Antibody variants against the Brevibacillus UPF0122 protein BRLA_c033370

The target was the UPF0122 protein BRLA_c033370 from Brevibacillus.

Target sequence: MLEKTNQVNLLFDFYASLLKGKQREYLELYYLDDLSLSEIAEMHEVSRQAVYDHIKRAEKQLYEYDEKLKLTAKYEQRQEVVRMMINLVEATGGDDTREELLILLRQLSEMD

Starting antibody Fv, numbered sequentially along each chain: VH: QVQLQESGPGLVKPSQTLSLTCSFSGFPFDDFRIRIGWIRQPSGKGLEWLAYISFIDFIYYNPSLKSRLTISKDTSKNQVSLKITSVTAADTAVYFCARGTDPGFDYWGQGTLVTVSS VL: DIQMTQSTSSLSASVGDRVTITCRASQRIDLNLAWYQQKPGKAVKLLIYYAFILESGVPSRFSGSGSGTDYTLTISSLQQEDFATYFCQQNYDDTPTFGQGTKLEIK

The predicted pose of the binder on its target:
Amino acid sequence: MLEKTNQVNLLFDFYASLLKGKQREYLELYYLDDLSLSEIAEMHEVSRQAVYDHIKRAEKQLYEYDEKLKLTAKYEQRQEVVRMMINLVEATGGDDTREELLILLRQLSEMD
Amino acid sequence: QVQLQESGPGLVKPSQTLSLTCSFSGFPFDDFRIRIGWIRQPSGKGLEWLAYISFIDFIYYNPSLKSRLTISKDTSKNQVSLKITSVTAADTAVYFCARGTDPGFDYWGQGTLVTVSS
Amino acid sequence: DIQMTQSTSSLSASVGDRVTITCRASQRIDLNLAWYQQKPGKAVKLLIYYAFILESGVPSRFSGSGSGTDYTLTISSLQQEDFATYFCQQNYDDTPTFGQGTKLEIK
């Protein structure tokens, strides 16, 4: 299972474009740039509590998007299928087709 | 090791409230995709899902039983509880708790038998 | 409610047989289907999720297939420890429902 910061980063990768300006910015500063609540509050001339409340509302919005759209689970399921295909191809006797399939499967895994 | 263990009253009289507790270990309940759920199985019959709750308090109930069910969590104790009100003989079953991750329940407890009898 | 139907309630087979168990949903569930194994006195075990992905530690003789409303669990060469009851379960709409179960018996 993922640590909290990794969970938010995963959700952000899928849903950041759905967040409005301050929501997106505060999550980036806090989770990606590792700024404290006090540092963010000073930057924006607001209280520390206002920053905290904004971040918590933004986190909840990300959770709600994923509860509805399920993109994180679908991504992990797809990555598992790609891994299964790579394993099957690697177990097959080698030829040029096998090598081409491995290249394509690894590229597909990395496209997200 | 992921483990879940159910505890319950064993015997409950009709019209009373059945209370069940799931104690779990071997994983932190702090991932937004993890849910703890309850499933029951009457003797010789199939499985019926009752409810689940997520770390972030998304709660889902079986619609046919919703008016009688309450699920709650105590994260500090790694426990999830279920209450079923106004029980009848139809509620006699083995009750399982299970960890749900999309798309399934990957770890189950051994189950606890609850008998509703006068 | 999405109803899950396992039309066969019990099935007799011998060690080494290929066995297929079927499950039908009352509507399309888009591969949101899991298979479980239940043995008396033991915890229920997840075998397959997303219709065809094996759970970690599950032997490769188990496989899943299907799409839309019709799904199957296959055991390619039945082993002694595979005699159990098998359930399908949908997770399409956050209100899981289970099939009635198929009991796999010796001979």
């Amino acid at each position: 299972m993922l640590e909290k910061t990794n969970q938010v980063n995963l959700l952000f990768d899928f849903y950041a474009s759905l967040l409005k300006g301050k929501q997106r910015e505060y999550l980036e500063l806090y989770y990606l740039d590792d700024l404290s609540l006090s540092e963010i509050a000073e930057m924006h001339e607001v209280s520390r509590q206002a920053v905290y409340d904004h971040i918590k509302r933004a986190e909840k919005q990300l959770y709600e998007y994923d509860e509805k759209l399920k993109l994180t689970a679908k991504y992990e399921q797809r990555q598992e299928v790609v891994r299964m295909m790579i394993n099957l191809v690697e177990a097959t006797g080698g030829d040029d087709t096998r090598e081409e399939l491995l290249i394509l499967l690894r590229q597909l895994s990395e496209m997200d | 090791q992921v483990q879940l263990q159910e505890s319950g009253p064993g015997l409950v009289k009709p019209s009373q409230t059945l209370s069940l507790t799931c104690s779990f270990s071997g994983f932190p309940f702090d991932d937004f995709r993890i849910r703890i759920g309850w499933i029951r199985q009457p003797s010789g019959k199939g499985l019926e899902w009752l409810a689940y709750i997520s770390f972030i308090d998304f709660i889902y109930y079986n619609p046919s039983l919703k008016s009688r069910l309450t699920i709650s969590k105590d994260t500090s104790k790694n426990q999830v509880s279920l209450k079923i009100t106004s029980v009848t003989a139809a509620d006699t079953a083995v009750y399982f708790c299970a960890r749900g991750t999309d798309p399934g329940f990957d770890y189950w407890g051994q189950g606890t038998l609850v008998t509703v009898s006068s | 409610d999405i109803q899950m139907t396992q039309s066969t309630s019990s099935l007799s087979a011998s060690v080494g047989d290929r066995v297929t168990i079927t499950c039908r949903a009352s509507q399309r569930i888009d591969l949101n289907l899991a298979w479980y194994q239940q043995k008396p006195g033991k915890a229920v075990k997840l075998l397959i999720y997303y219709a065809f992905i094996l759970e970690s530690g599950v032997p490769s003789r188990f496989s899943g297939s299907g799409s839309g409303t019709d799904y199957t669990l296959t055991i390619s060469s039945l082993q002694q420890e595979d005699f159990a009851t098998y359930f399908c379960q949908q997770n399409y709409d956050d209100t899981p429902t289970f099939g009635q179960g198929t009991k796999l018996e010796i001979k």

Nothing here was measured, as both the structures and the outcomes came from computational prediction.

The first variant, heavy-chain F32K + light-chain I53Y, came out far behind the starting design, its parent, in the prediction. Heavy-chain F32 had nestled among target Q7, L11, Y63, D66 and T72, while light-chain I53 had covered target Q77, E80, V81 and M84. The variant had no reliable pose. Burying a lysine charge in a partly greasy site was a plausible cause, though the bulky tyrosine may have contributed.

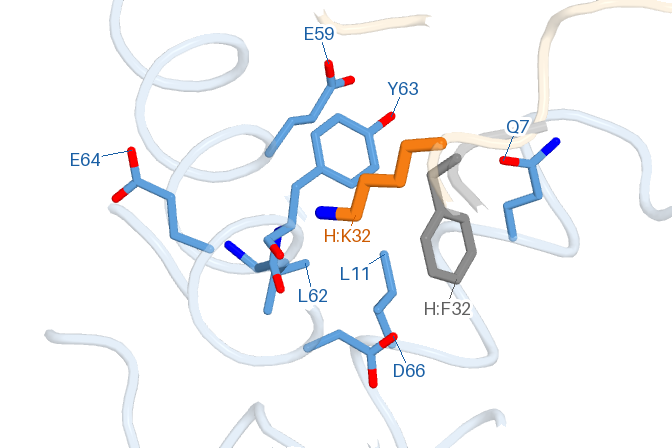
Heavy-chain F32K is overlaid on the parent's pose, with the old side chain gray, the new one orange and target residues including Q7, L11 and Y63 blue. The close-ups each come from a single predicted structure, whose polar contacts are dashed; the description keeps to bonds found in a majority of the models.

Heavy-chain I56Q + G100A was predicted to be helpful and became the parent. Glutamine lay against target Y63 as isoleucine had, and position 100 made no lasting contact either way. Heavy-chain D102 traded its salt bridge with target K70 for contact with A73, and heavy-chain D31 left target Q7. Alanine may have stiffened CDR-H3, but neither swap was tested alone.

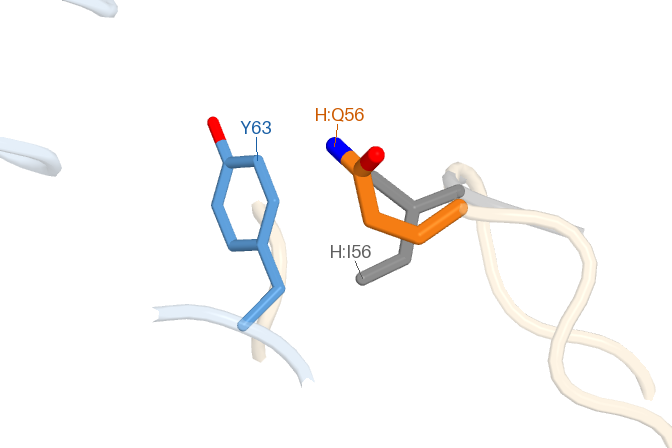
Heavy-chain I56Q is shown beside target Y63.

Heavy-chain Q56M + D102N was predicted to be harmless but no improvement, so the parent stayed. Methionine kept the contact with target Y63, and asparagine kept the one with A73. This suggested that position 56 did not need an amide, nor position 102 a charge.

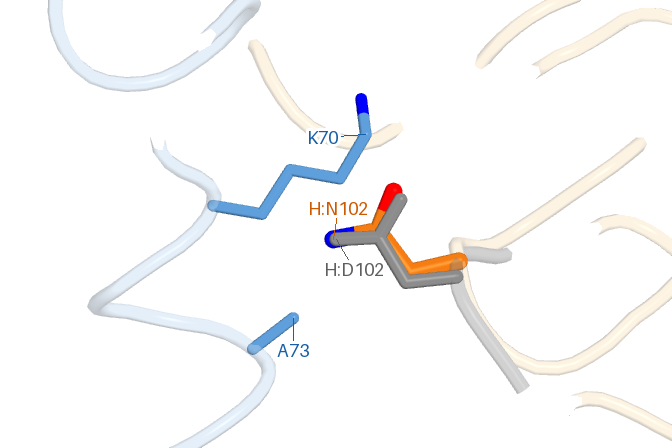
Heavy-chain D102N appears with target K70 and A73.

Heavy-chain Y60F + light-chain F52G was far inferior by the score and was dropped. Phenylalanine lacked the hydroxyl that had hydrogen-bonded to target E67, and glycine removed the ring that had rested on target V81. The antibody could no longer be placed with confidence, and either loss could have been responsible.

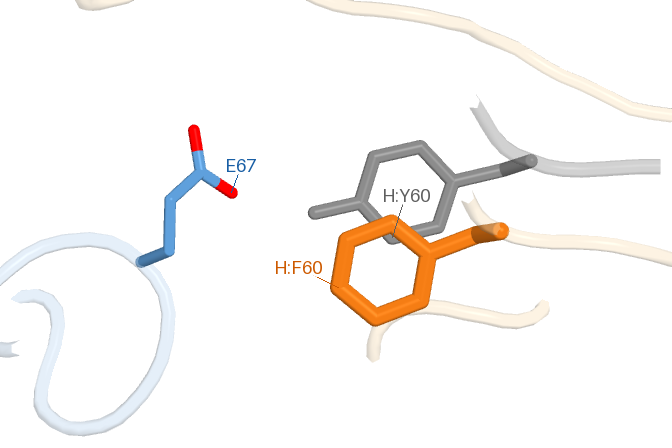
Heavy-chain Y60F is drawn next to target E67.

Heavy-chain R35W + R99G was predicted to be very harmful, leaving no dependable model of the complex. Heavy-chain R35 had formed a salt bridge with target E67, despite the like charge of K70 nearby, whereas heavy-chain R99 had only grazed target M1. Losing the salt bridge was one likely cost, and a more flexible CDR-H3 possibly another.

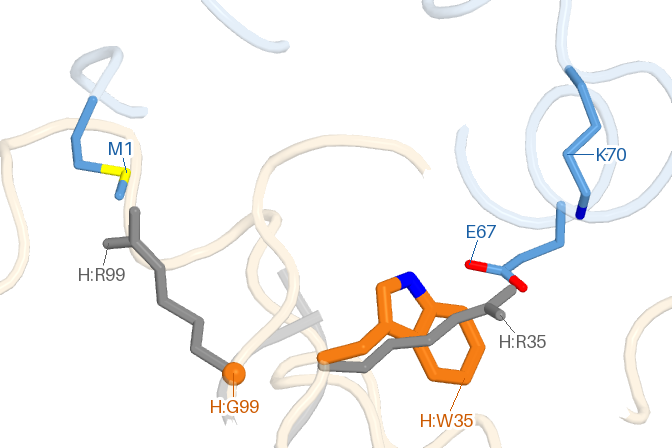
Heavy-chain R35W + R99G is overlaid on the parent's pose near target M1, E67 and K70.

With heavy-chain F32N + Q56V, the design fell far behind in the prediction and its placement became uncertain. The phenylalanine had fitted against target Q7, L11, Y63 and T72, and the glutamine against Y63. Small, polar asparagine probably could not fill the ring's space, which would fit the earlier result with lysine, although both came with a second swap.

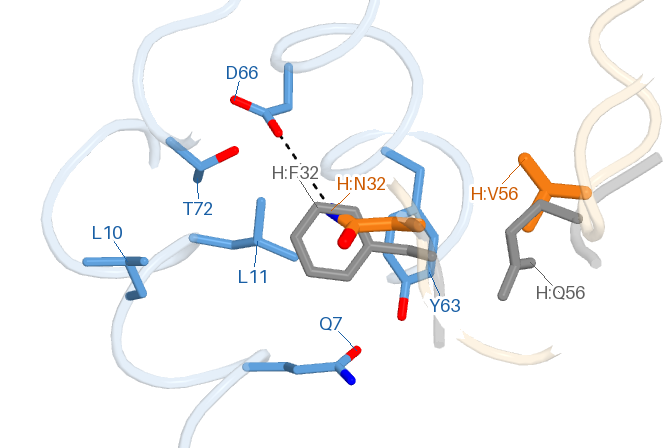
Heavy-chain F32N + Q56V is shown with target residues including Q7, L11, Y63 and T72.

Heavy-chain D102F + light-chain D94K was much inferior by the score, with no trustworthy pose. Heavy-chain D102 had touched target A73, and light-chain D94 had paired with target K70. Reversing that charge would be expected to repel K70, and phenylalanine may have been too large beside A73.

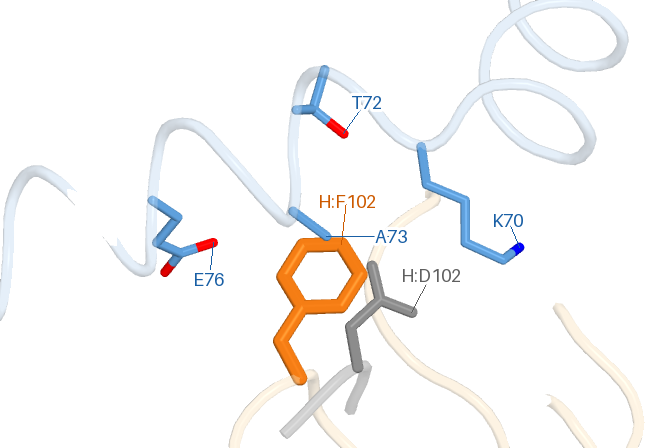
Heavy-chain D102F is drawn among target K70, T72, A73 and E76.

Heavy-chain F27M + Q56D also came out far behind, and the prediction settled on no convincing arrangement. Heavy-chain F27 had only brushed target M1, and Q56 had leaned on target Y63. Those modest contacts did not readily explain so large a drop, though a short, charged aspartate may have suited the aromatic neighbour poorly.

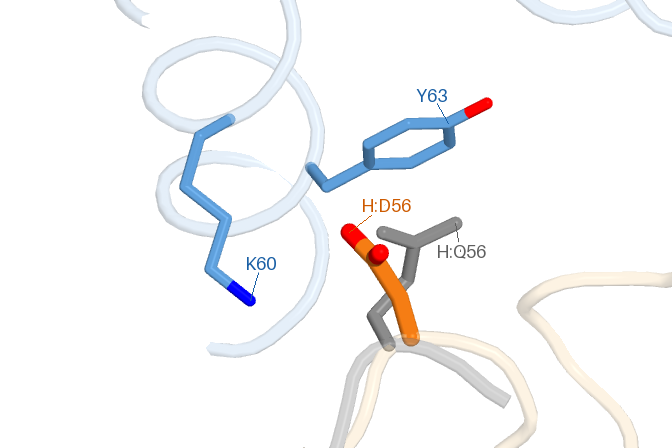
Heavy-chain Q56D appears near target K60 and Y63.

Heavy-chain R33Y + light-chain I53A was predicted to be severely harmful. The arginine had made a salt bridge to target E76, and the isoleucine had lain across target E80 and M84. The new contacts were too uncertain to read, but tyrosine could not supply the charge, and alanine offered much less nonpolar surface.

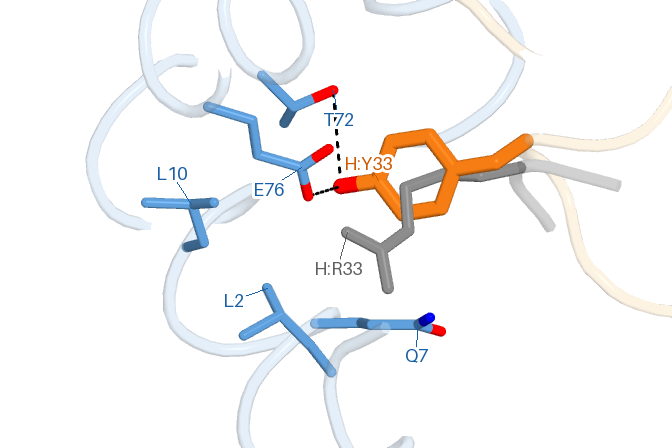
Heavy-chain R33Y is shown with target residues including L2, T72 and E76.

Heavy-chain P28L + light-chain D94G was inferior by the score and was not kept. Leucine only skimmed target M1, where proline had sat snugly, and glycine gave up the salt bridge to target K70. Heavy-chain D102 left target A73 and paired with K70 instead, which apparently did not make up for the losses.

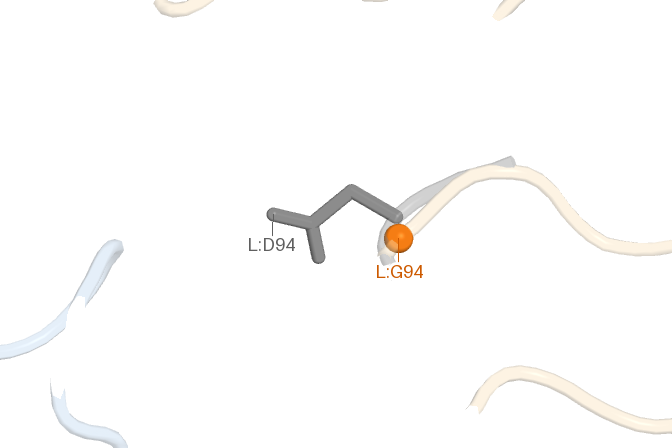
Light-chain D94G is shown with the parent laid onto the new pose and no target residue close enough to draw.

Heavy-chain D102N + light-chain F52L came out ahead in the prediction and took over as parent. Asparagine held the contact with target A73, while leucine reached target V81 and M84 only lightly, where phenylalanine had pressed on V81. The contacts did not explain the gain. D102N had already appeared in a neutral pair, which hinted at a role for the leucine without isolating it.

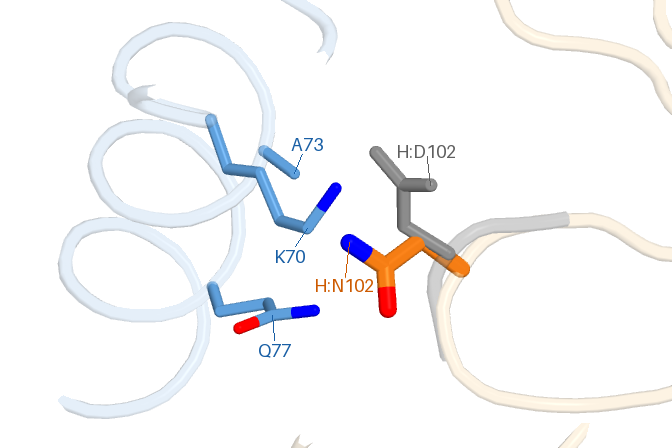
Heavy-chain D102N is drawn with target K70, A73 and Q77.

Heavy-chain F58L + light-chain I53M was far inferior to the new parent by the score. The ring of heavy-chain F58 had spanned target Y63, E64 and E67, but leucine reached only E67. Methionine kept the isoleucine's contacts with target E80 and V81 and added M84, and heavy-chain Y60 settled against target E67. The lost ring therefore seemed the likelier cause.

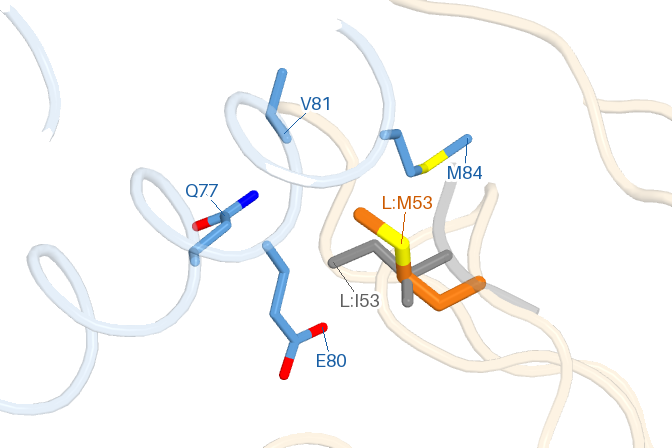
Light-chain I53M appears beside target Q77, E80, V81 and M84.

Heavy-chain F58M + light-chain I53L was predicted to be harmful, though less so. Methionine likewise held only target E67, while the light-chain leucine kept target E80 and exchanged V81 for M84. Together, these two variants suggested that hydrophobicity alone could not replace a broad, flat ring at heavy-chain position 58, although both also altered light-chain I53.

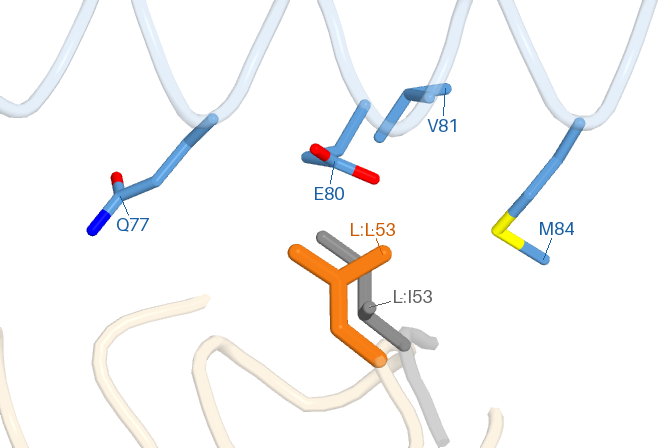
Light-chain I53L is shown against target Q77, E80, V81 and M84.

Heavy-chain D31E + R33N came out behind in the prediction. The longer glutamate still touched target Q7 but lost M1 and the hydrogen bond to the L2 backbone. Asparagine hydrogen-bonded to target T72, replacing the arginine's contact with L2 and salt bridge to E76. Heavy-chain D30, F32 and I34 also lost interactions with target Q7, L11 and M1 respectively, as though much of CDR-H1 had loosened.

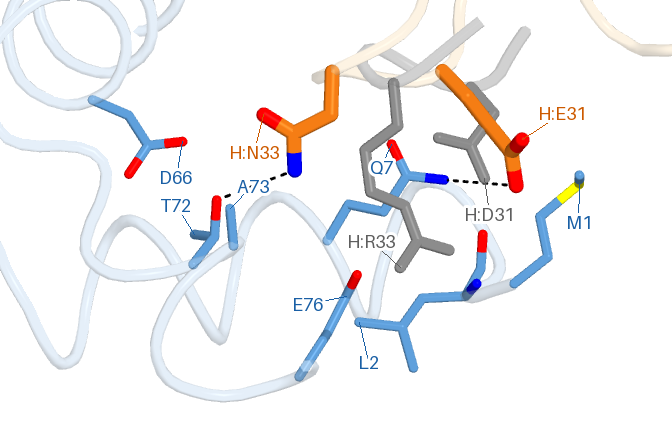
Heavy-chain D31E + R33N is drawn with target residues including M1, L2, Q7, T72 and E76.

Heavy-chain F58Y + P103A was superior by the score and was carried forward. Tyrosine stayed on target E67 and hydrogen-bonded to the E64 backbone, in place of the phenylalanine's packing against Y63 and E64. Alanine lost the proline's faint contact with target Q77. Elsewhere, heavy-chain N102 gained a hydrogen bond to target E76, the backbone of light-chain D30 gained one to target Q77, and light-chain Y50 reached target E80, while heavy-chain P28 left target M1. Removing the proline may have let the loops settle differently, but the credit could not be divided.

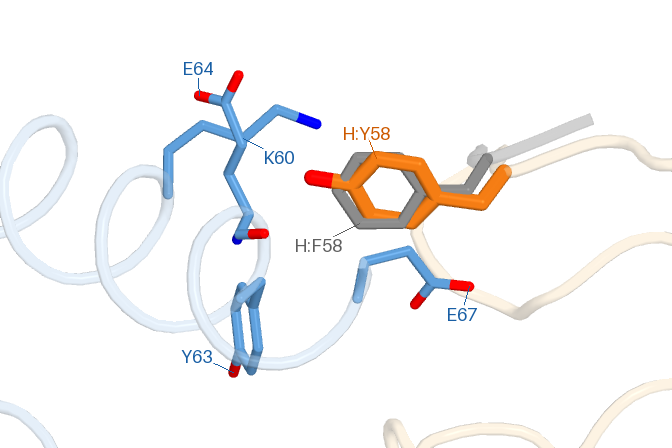
Heavy-chain F58Y appears with target K60, Y63, E64 and E67.

Light-chain N32Y + Y50L was predicted to be harmful and was set aside. The new tyrosine rested on target Q77, which asparagine had hardly reached, but leucine kept only Q77 and lost E80. The backbone hydrogen bond from light-chain D30 to target Q77 also disappeared. Heavy-chain N102 made one instead and heavy-chain P28 returned to target M1, evidently without compensating.

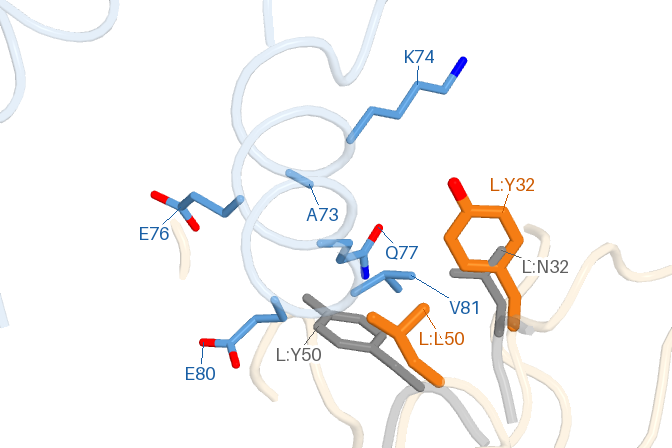
Light-chain N32Y + Y50L is shown near target residues including E76, Q77 and E80.

Heavy-chain R33L + Q56K finished far behind in the prediction. Leucine made only glancing contact with target T72 and E76, losing both the salt bridge and the contact with L2, while lysine stayed on target Y63. Heavy-chain D31 no longer touched target Q7, and heavy-chain F32 lost its backbone hydrogen bond to that residue. As with tyrosine and asparagine at position 33, the missing arginine was the leading suspect.

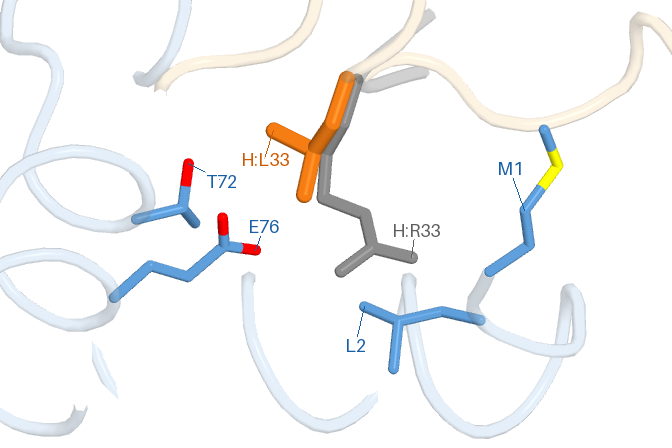
Heavy-chain R33L is drawn among target M1, L2, T72 and E76.

Heavy-chain Y58F + light-chain D30N came out about level in the prediction, and the parent was retained. Phenylalanine gave up the hydrogen bond but again spread across target Y63, E64 and E67, suggesting that the ring mattered more than its hydroxyl. The light-chain asparagine kept the hydrogen bond to target Q77, as expected for one made through the backbone.

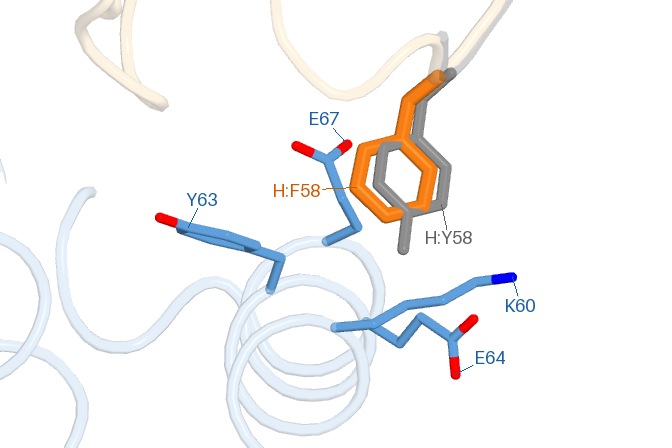
Heavy-chain Y58F is shown beside target K60, Y63, E64 and E67.

The best design overall carried heavy-chain I56Q + F58Y + G100A + D102N + P103A and light-chain F52L. It was far superior to the start by the score, and its interface was predicted with moderate confidence.

Final sequence: VH: QVQLQESGPGLVKPSQTLSLTCSFSGFPFDDFRIRIGWIRQPSGKGLEWLAYISFQDYIYYNPSLKSRLTISKDTSKNQVSLKITSVTAADTAVYFCARATNAGFDYWGQGTLVTVSS VL: DIQMTQSTSSLSASVGDRVTITCRASQRIDLNLAWYQQKPGKAVKLLIYYALILESGVPSRFSGSGSGTDYTLTISSLQQEDFATYFCQQNYDDTPTFGQGTKLEIK

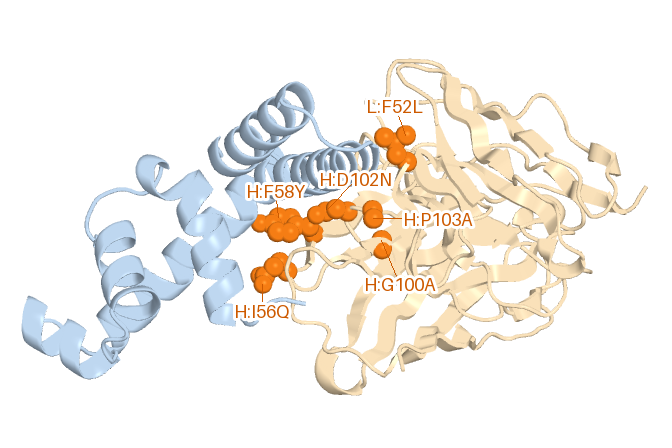
The whole final complex is shown with the target pale blue, the binder pale orange and side chains that differ from the start as orange spheres.

The predictions favored a heavy chain with phenylalanine at 32 against target Q7, L11, Y63 and T72, flanked by a short aspartate at 31 for the target's N terminus and arginine at 33 for target E76. Around target E67, they favored heavy-chain R35 for charge pairing, Y60 for a hydrogen bond and either tyrosine or phenylalanine at 58. Uncharged glutamine or methionine at heavy-chain 56 suited target Y63, and a compact asparagine at heavy-chain 102 suited target A73 and E76. On the light chain, the preferred set was D94 for target K70, with Y50, L52 and I53 along the target helix from Q77 to M84.

Since every swap came with a partner, these preferences remained inferences. The predictions went against variants that broke the salt bridges from heavy-chain R33, heavy-chain R35 or light-chain D94, removed the ring at heavy-chain 32 or 58 or light-chain 50, or cut light-chain 52 or 53 down to glycine or alanine.